The target was an HPr family phosphocarrier protein from an unclassified member of the Oscillospiraceae, possibly a single domain of it. The site lay on a mostly helical surface, and the binder was an antibody Fv.

Target sequence: MEMKIRLATVQDAAMFVTKMENIAGDADLKLGSRTVDAKSLIGVLQLGVGQETVLDIHSDQEGERMKDVLKAYIV

Starting Fv: VH: EVQLLESGGGLVQPGGSLRLSCAASGFTFSGRLMNWVRQAPGKGLEWVSSIFVLINLTYYADSLKGRFTISRDNSKNTLYLQMNSLRAEDTAVYYCARFGRESYDIWGQGTLVTVSS VL: QSVLTQPPSASGTPGQRVTISCTGTSSNIGGDDFVSWYQQLPGTAPKLLIYGNNYRPSGVPNRFSGSKSGTSASLAISGLRSEDFADYYCGTTLDKGPYVVFGGGTRLEIK

Backbone model:
């Protein structure tokens, strides 16, 4: 499942990764051709805060559950 | 087995200092949001401080700003609370807690801090 | 004063059902915030009982259930047992804080 998100600040990125650590399965954060592990704060910060990015949660069941949890970041 | 174990509580005079420790095991400590929560005798639960362990980003209850410092040592998987200028109202059991699932999902057993003349 | 209001006490008899309320505002429980519940047995640390309004962690019996409606949340305990004598706290994450805010707690007595 894919959704567009924006992490406006370093705190937003840190909280986002904290929320992602509880999901089952893999998730990726993408900016153009760049892909990082959405569960890695270092990776997420390397994409840079403030960018519109695509979150790909590989499990559609987990993705549907996370829509509400991640609502503040969805653009 | 996921565990948190607090230590360093004791009896201290007003104006004194004390450092609490919380040893973490059974999970990736550096990736977590870790917390101190306290409970005064006969009272409810009160959030004290939080830290995003990896990036050392810290937060404090407004009433405690300037007196307490949360920190960690990632090589020891240990969370700390440095408490200075202690007052009688700081008397409480201090719990270490892990944030997960929009809640505190793992708690330590607590360590008692008593501030008394 | 806590942002979240709980009755200070509740009581029931073994085998009965009891509910404990947690009343917030439109900016927390009535909004997008998630409610959690914690059980604190006498002389012990709190334990997570309910998260995400109505989910149970592994090991929590299904006689514990959570719900959320409007600006209020409820913890229901069915089939009351003597070991359910404890203090119960609700909590939410406020919309911008990386922490949980607790209700005042409810002492449940088993008669």
């Amino acid at each position: 499942m894919e959704m567009k998100i924006r992490l406006a600040t370093v705190q937003d990125a840190a909280m986002f990764v904290t929320k992602m650590e509880n999901i089952a399965g893999d998730a990726d954060l993408k900016l153009g051709s760049r892909t990082v592990d959405a569960k890695s704060l270092i990776g997420v910060l390397q994409l840079g805060v403030g960018q519109e990015t695509v979150l790909d949660i590989h499990s559609d069941q987990e993705g549907e559950r996370m829509k509400d949890v991640l609502k503040a970041y969805i653009v | 087995e996921v565990q948190l174990l607090e230590s360093g509580g004791g009896l201290v005079q007003p104006g004194g200092s004390l450092r609490l420790s919380c040893a973490a095991s059974g999970f990736t400590f550096s990736g977590r949001l870790m917390n101190w929560v306290r409970q005064a005798p006969g009272k409810g639960l009160e959030w004290v401080s939080s830290i995003f362990v990896l990036i050392n980003l810290t937060y404090y209850a407004d009433s405690l700003k300037g007196r307490f410092t949360i920190s960690r040592d990632n090589s020891k998987n240990t969370l700390y609370l440095q408490m200075n200028s202690l007052r009688a109202e700081d008397t409480a059991v201090y719990y270490c807690a892990r944030f997960g699932r929009e809640s505190y999902d793992i708690w330590g057993q607590g360590t008692l801090v008593t501030v008394s003349s | 004063q806590s942002v979240l209001t709980q009755p200070p006490s509740a009581s029931g008899t073994p085998g009965q059902r009891v509910t404990i309320s947690c009343t917030g505002t439109s900016s927390n429980i009535g909004g997008d915030d998630f409610v959690s519940w914690y059980q604190q047995l006498p002389g012990t640390a709190p334990k997570l009982l309910i998260y995400g309004n109505n989910y149970r962690p592994s090991g929590v019996p299904n006689r514990f259930s959570g719900s959320k409606s409007g600006t209020s949340a409820s913890l229901a305990i069915s089939g009351l047992r003597s070991e359910d004598f404890a203090d119960y706290y609700c909590g939410t994450t406020l919309d911008k804080g990386p922490y949980v805010v607790f209700g005042g707690g409810t002492r449940l007595e088993i008669k």

Binder residues carry HC (heavy chain) or LC (light chain), unprefixed residues belong to the target, and numbering is sequential along each chain. Every structure and binding effect described here was computed, not measured.

The first candidate carried LC D32H/D33S in CDR-L1. LC Asp32 had formed a salt bridge with target Lys71, while LC Asp33 had no lasting contact. The pair was predicted to be advantageous and became the parent, the basis for further mutations. The pose shifted: LC His32 rested against Asp68, and Glu21 exchanged its salt bridge with HC Arg32 for a backbone hydrogen bond with HC Arg101. Removing two negative charges near Asp68 may have eased repulsion.

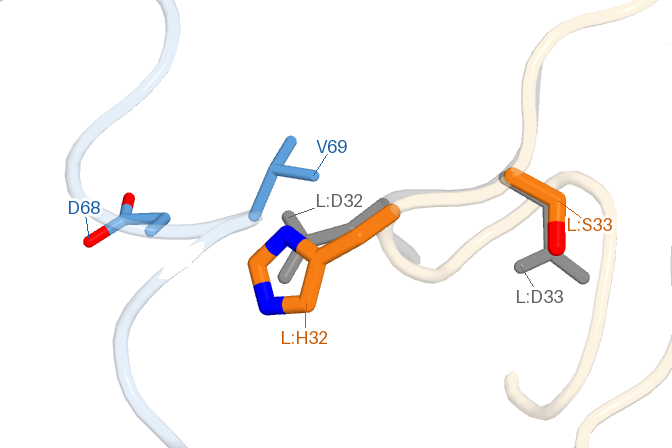
LC D32H/D33S near target Asp68 and Val69, with the old binder laid onto the new pose, old side chains gray, new ones orange and target residues blue. These views use one predicted model apiece and draw its polar contacts as dashes; a bond that most other predictions lack is treated as absent in the text.

HC E102L replaced the CDR-H3 glutamate that paired with Lys19. It was expected to reduce affinity sharply and was dropped. Leucine lay against Lys19 and Asn22 but could not form the salt bridge, and HC Arg101 let go of Glu21. Nonpolar contact was apparently a poor substitute for charge pairing.

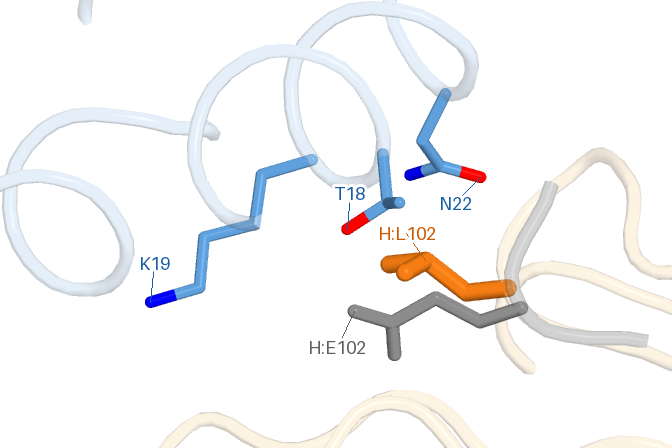
HC E102L beside target Thr18, Lys19 and Asn22.

LC P98G removed a CDR-L3 proline that sat against Met15. The mutation was predicted to be very damaging, so the parent stood. Glycine hardly reached Met15, and the contacts of HC Ile55 with Val10 and HC Arg101 with Glu21 disappeared. The ring probably supplied both packing surface and loop rigidity.

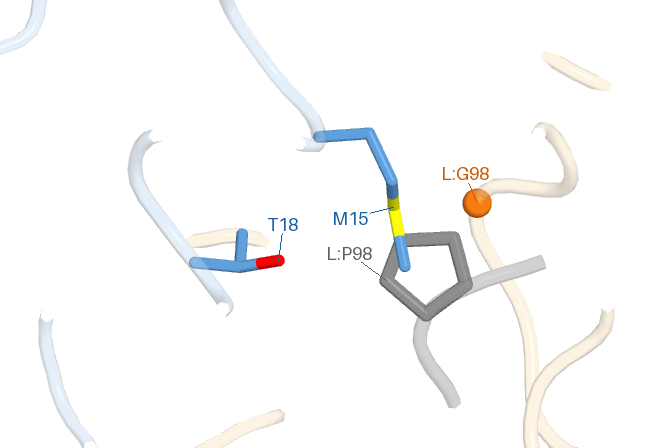
LC P98G beside target Met15 and Thr18.

HC G100L added a side chain where a CDR-H3 glycine had only grazed Glu21. It was expected to enhance affinity and was carried forward. Leucine packed against Glu21, whose salt bridge with HC Arg32 returned. Replacing the flexible glycine may have steadied the loop around this acid.

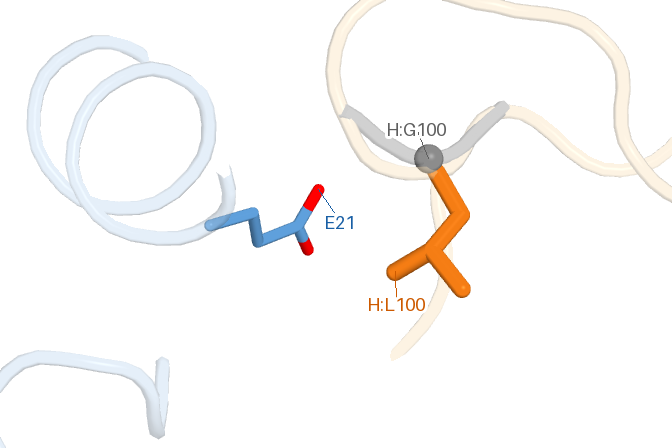
HC G100L beside target Glu21.

In CDR-H1, HC S30T/G31E changed a serine that brushed Ile42 and a glycine with no stable partner. Predicted to be helpful, this candidate became the parent. HC Thr30 remained peripheral, but HC Glu31 packed against Ser40 and Ile42 and hydrogen-bonded to Ser40 and the backbone of Leu41 and Ile42. Carboxylates suit the exposed amides at the start of a helix, a plausible explanation, although neither mutation was tested alone.

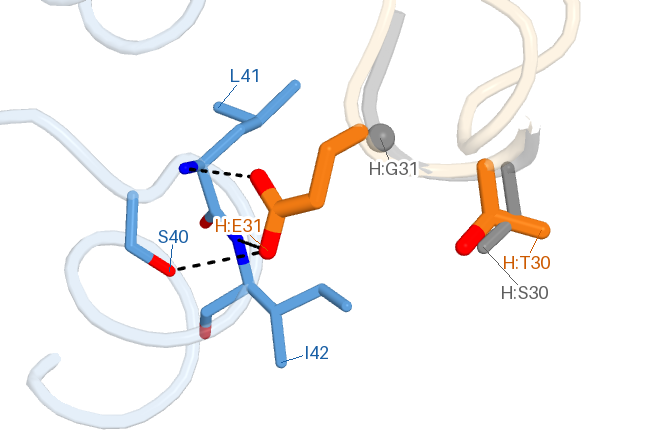
HC S30T/G31E beside target Ser40, Leu41 and Ile42.

HC L54I came with LC D95G. HC Leu54, in CDR-H2, had covered Leu41 and Ile42, while LC Asp95 scarcely met Lys19. The combination was predicted to be harmful and was set aside. HC Ile54 held only Ile42, LC Gly95 made no steady contact, and HC Glu31 lost its bonds to Ser40 and Leu41. Branching nearer the backbone may have spoiled the local fit.

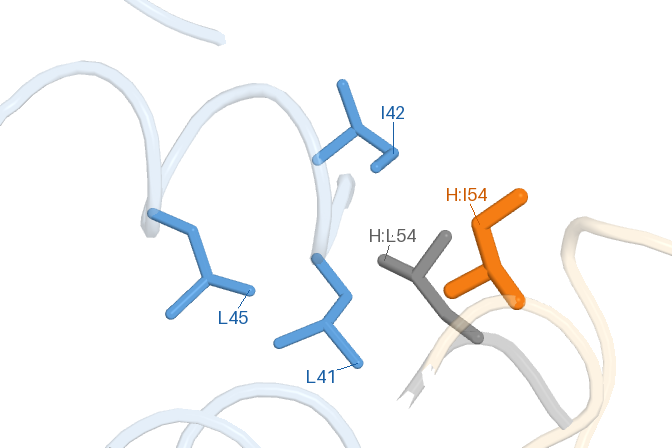
HC L54I beside target Leu41, Ile42 and Leu45.

HC T30S/L54I altered the same leucine on Leu41 and Ile42, along with the threonine at the edge of Ile42. It was expected to reduce affinity and was not kept. HC Ser30 had no stable contact, HC Ile54 again missed Leu41, and the same HC Glu31 bonds broke. The repeated pattern implicated isoleucine without isolating it.

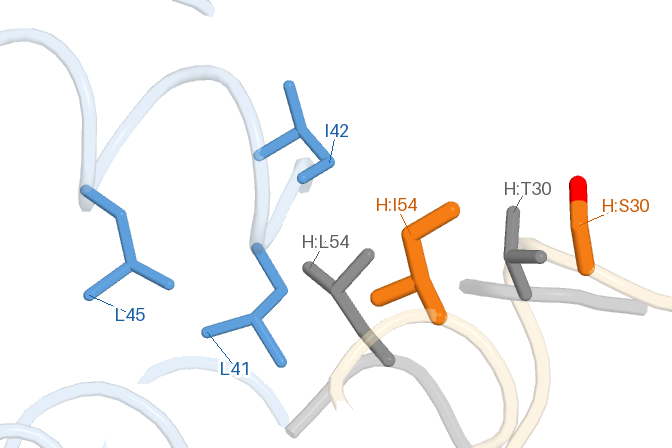
HC T30S/L54I beside target Leu41, Ile42 and Leu45.

HC T30I/F99Q replaced the threonine skimming Ile42 and a CDR-H3 phenylalanine lying on Thr18. The pair was predicted to be advantageous and entered the parent. HC Ile30 still only skimmed Ile42, HC Gln99 had no persistent partner, and HC Phe52 lost Met15. These contacts did not explain the gain.

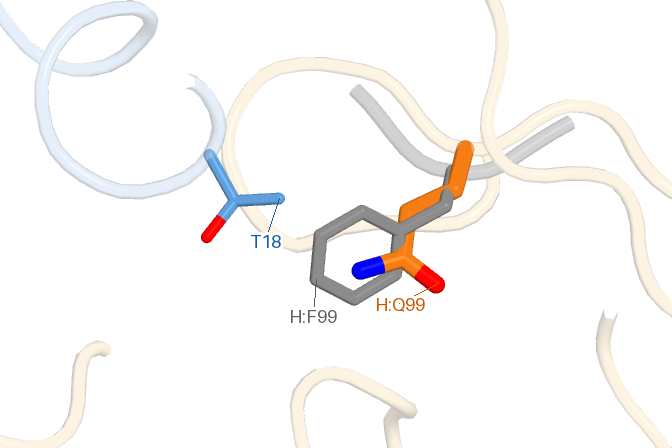
HC F99Q beside target Thr18.

HC L100N put an amide in place of the leucine against Glu21. It was predicted to be tolerated, without benefit, so leucine stayed. Asparagine made only marginal contact with Glu21, suggesting that the earlier gain here owed more to replacing glycine than to hydrophobic packing.

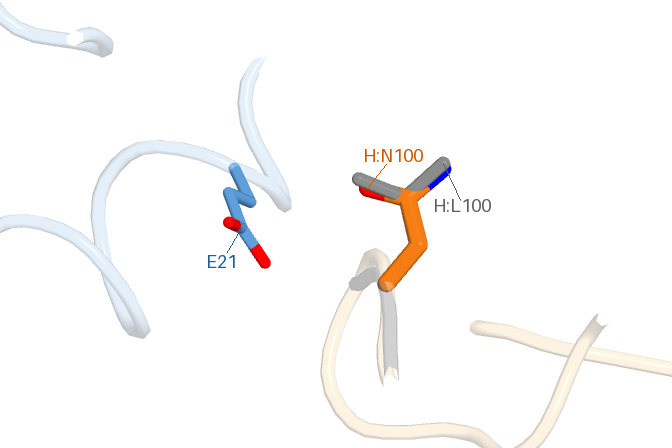
HC L100N beside target Glu21.

HC L54D and LC Y55N changed the leucine on Leu41 and Ile42 and a CDR-L2 tyrosine that lightly touched Arg65. This candidate was predicted to be severely harmful and was discarded. Neither new residue held the target, and HC Glu31 lost its bonds to Ser40 and Leu41, although HC Tyr59 gained one to Gln11. A charge facing the hydrophobic patch was the likelier cause.

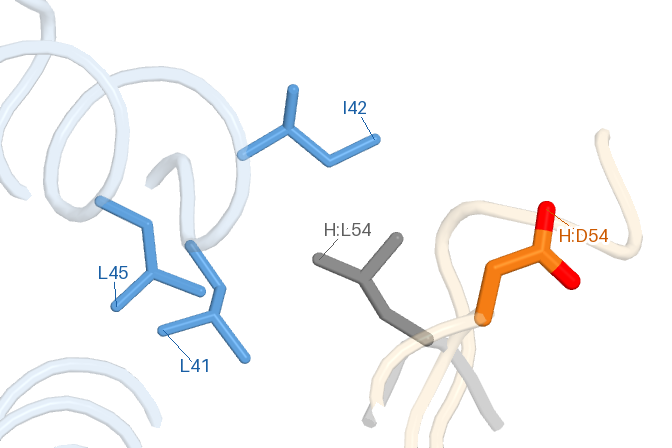
HC L54D beside target Leu41, Ile42 and Leu45.

HC L57F was combined with LC F34N. HC Leu57 had leaned on Gln11, and LC Phe34, in CDR-L1, on Asn22, Met66 and Val69. Together they were predicted to be harmless but no better, leaving the parent unchanged. HC Phe57 retained Gln11, whereas LC Asn34 merely brushed Asn22. New heavy-chain packing on Gln11, Met15 and Ile42 may have offset the lost ring.

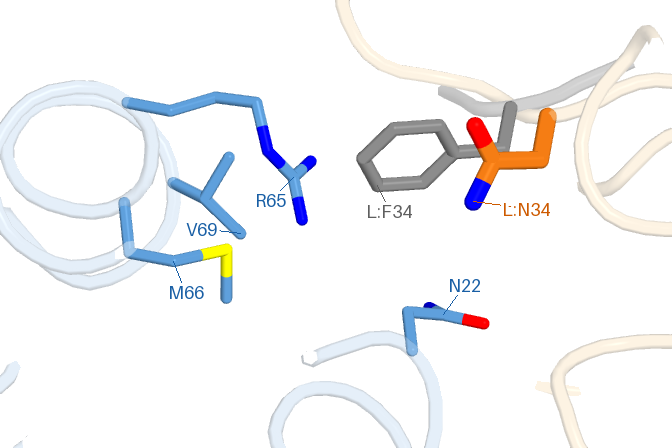
LC F34N beside target Asn22, Arg65, Met66 and Val69.

HC E102N with LC F34A removed the glutamate bonded to Lys19 and Asn22 and the ring spanning Asn22, Met66 and Val69. They were expected to reduce affinity greatly and were rejected. HC Asn102 hydrogen-bonded to Asn22 and the Thr18 backbone, while LC Ala34 hardly reached Asn22. The salt bridges to Lys19 and Glu21 vanished, as did two HC Glu31 bonds. As with HC E102L, losing the charge probably mattered, though alanine may have contributed.

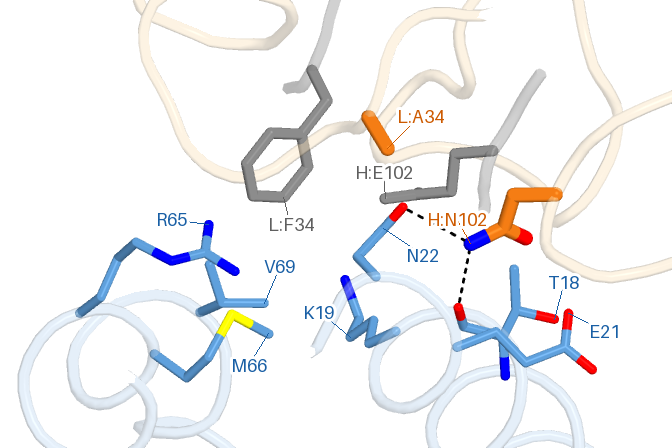
HC E102N and LC F34A among target Thr18, Lys19, Glu21, Asn22, Met66 and Val69.

Another candidate joined HC R32L to LC F34N, exchanging the CDR-H1 arginine paired with Glu21 and the ring on Asn22, Met66 and Val69. It was predicted to be highly damaging, and the parent remained. HC Leu32 found no steady partner, and LC Asn34 just reached Asn22. Because LC F34N had been tolerated alongside HC L57F, the missing salt bridge was the stronger suspect.

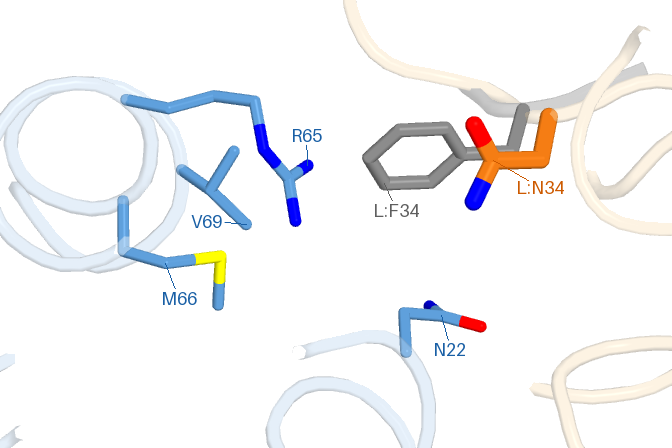
LC F34N near target Asn22, Arg65, Met66 and Val69.

LC F34L alone changed the phenylalanine contacting Asn22, Met66 and Val69. The mutation was predicted to be tolerated, with no advantage, and was not adopted. Leucine kept only Asn22, against which HC Glu102 now also packed. The ring's reach to Met66 and Val69 therefore seemed dispensable.

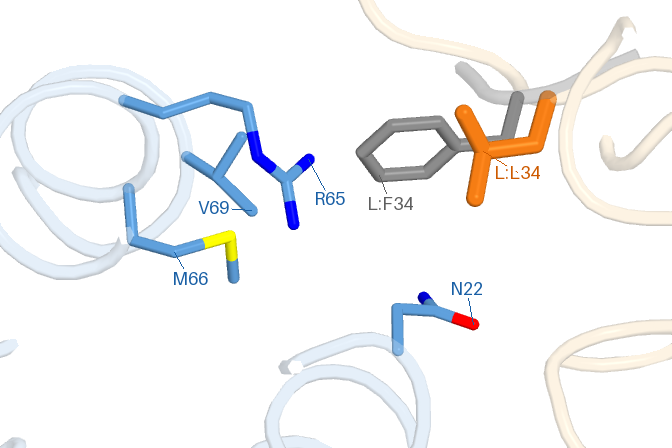
LC F34L beside target Asn22, Arg65, Met66 and Val69.

HC L100K and LC H32L replaced the leucine on Glu21 and the histidine on Asp68 and Val69. The pair was predicted to be harmless, about level with the parent, which was retained. HC Lys100 only grazed Glu21 and formed no salt bridge, while LC Leu32 preserved both contacts. Histidine's particular chemistry appeared unnecessary.

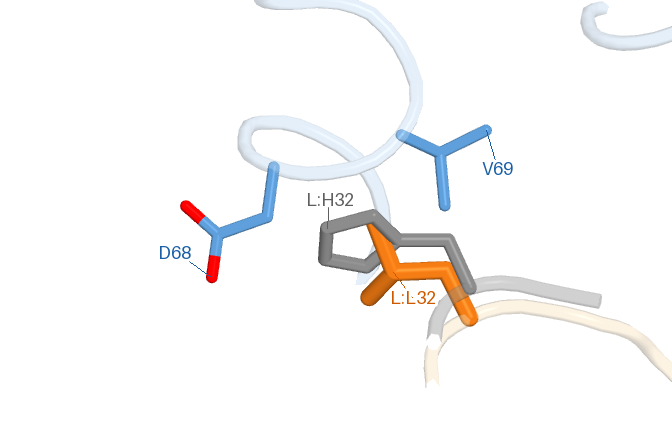
LC H32L beside target Asp68 and Val69.

HC L100H with LC F34E changed the leucine against Glu21 and the ring against Asn22, Met66 and Val69. Expected to reduce affinity substantially, the candidate was dropped. HC His100 still touched Glu21 and LC Glu34 kept Asn22, but the HC Arg32 salt bridge and two HC Glu31 bonds were lost. An acid near nonpolar Met66 and Val69 may have been costly, or histidine may have disturbed Glu21.

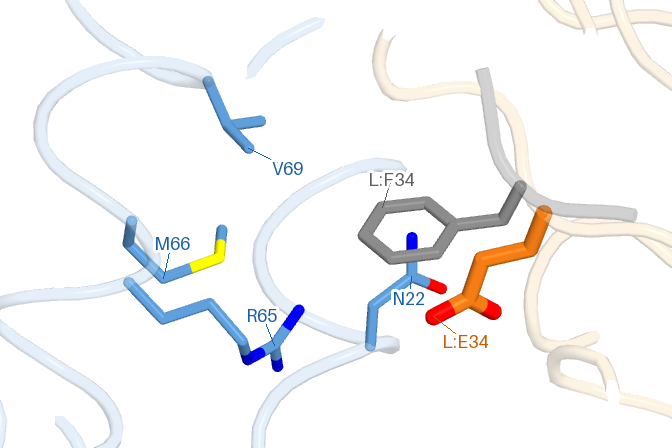
LC F34E beside target Asn22, Arg65, Met66 and Val69.

The best design overall combined HC S30I/G31E/F99Q/G100L with LC D32H/D33S. Together these mutations were expected to enhance affinity greatly over the start, and the interface was modelled with confidence.

Final Fv: VH: EVQLLESGGGLVQPGGSLRLSCAASGFTFIERLMNWVRQAPGKGLEWVSSIFVLINLTYYADSLKGRFTISRDNSKNTLYLQMNSLRAEDTAVYYCARQLRESYDIWGQGTLVTVSS VL: QSVLTQPPSASGTPGQRVTISCTGTSSNIGGHSFVSWYQQLPGTAPKLLIYGNNYRPSGVPNRFSGSKSGTSASLAISGLRSEDFADYYCGTTLDKGPYVVFGGGTRLEIK

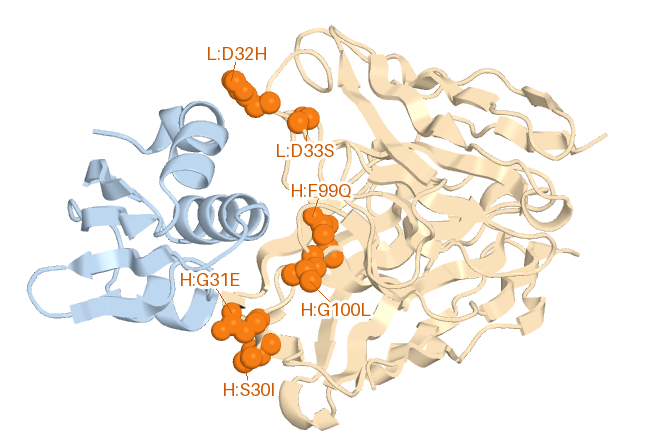
The final complex, with the target pale blue, the binder pale orange and side chains differing from the start as orange spheres.

For this target, the predictions favored three polar anchors: HC Glu31 at Ser40 and the adjoining backbone, HC Arg32 opposite Glu21, and HC Glu102 opposite Lys19. They also favored nonpolar packing by HC Leu54 on Leu41 and Ile42 and by LC Pro98 on Met15. HC Phe52, HC Ile55 and HC Arg101 added contacts but were never varied. There was more freedom at HC 100, where leucine or asparagine was preferable to glycine, and at LC 32 and LC 34, which both accepted leucine. The predictions argued against neutralizing either salt bridge or placing glycine at LC 98 and, on the evidence of paired mutations only, against isoleucine or aspartate at HC 54 and the combination of HC His100 with LC Glu34.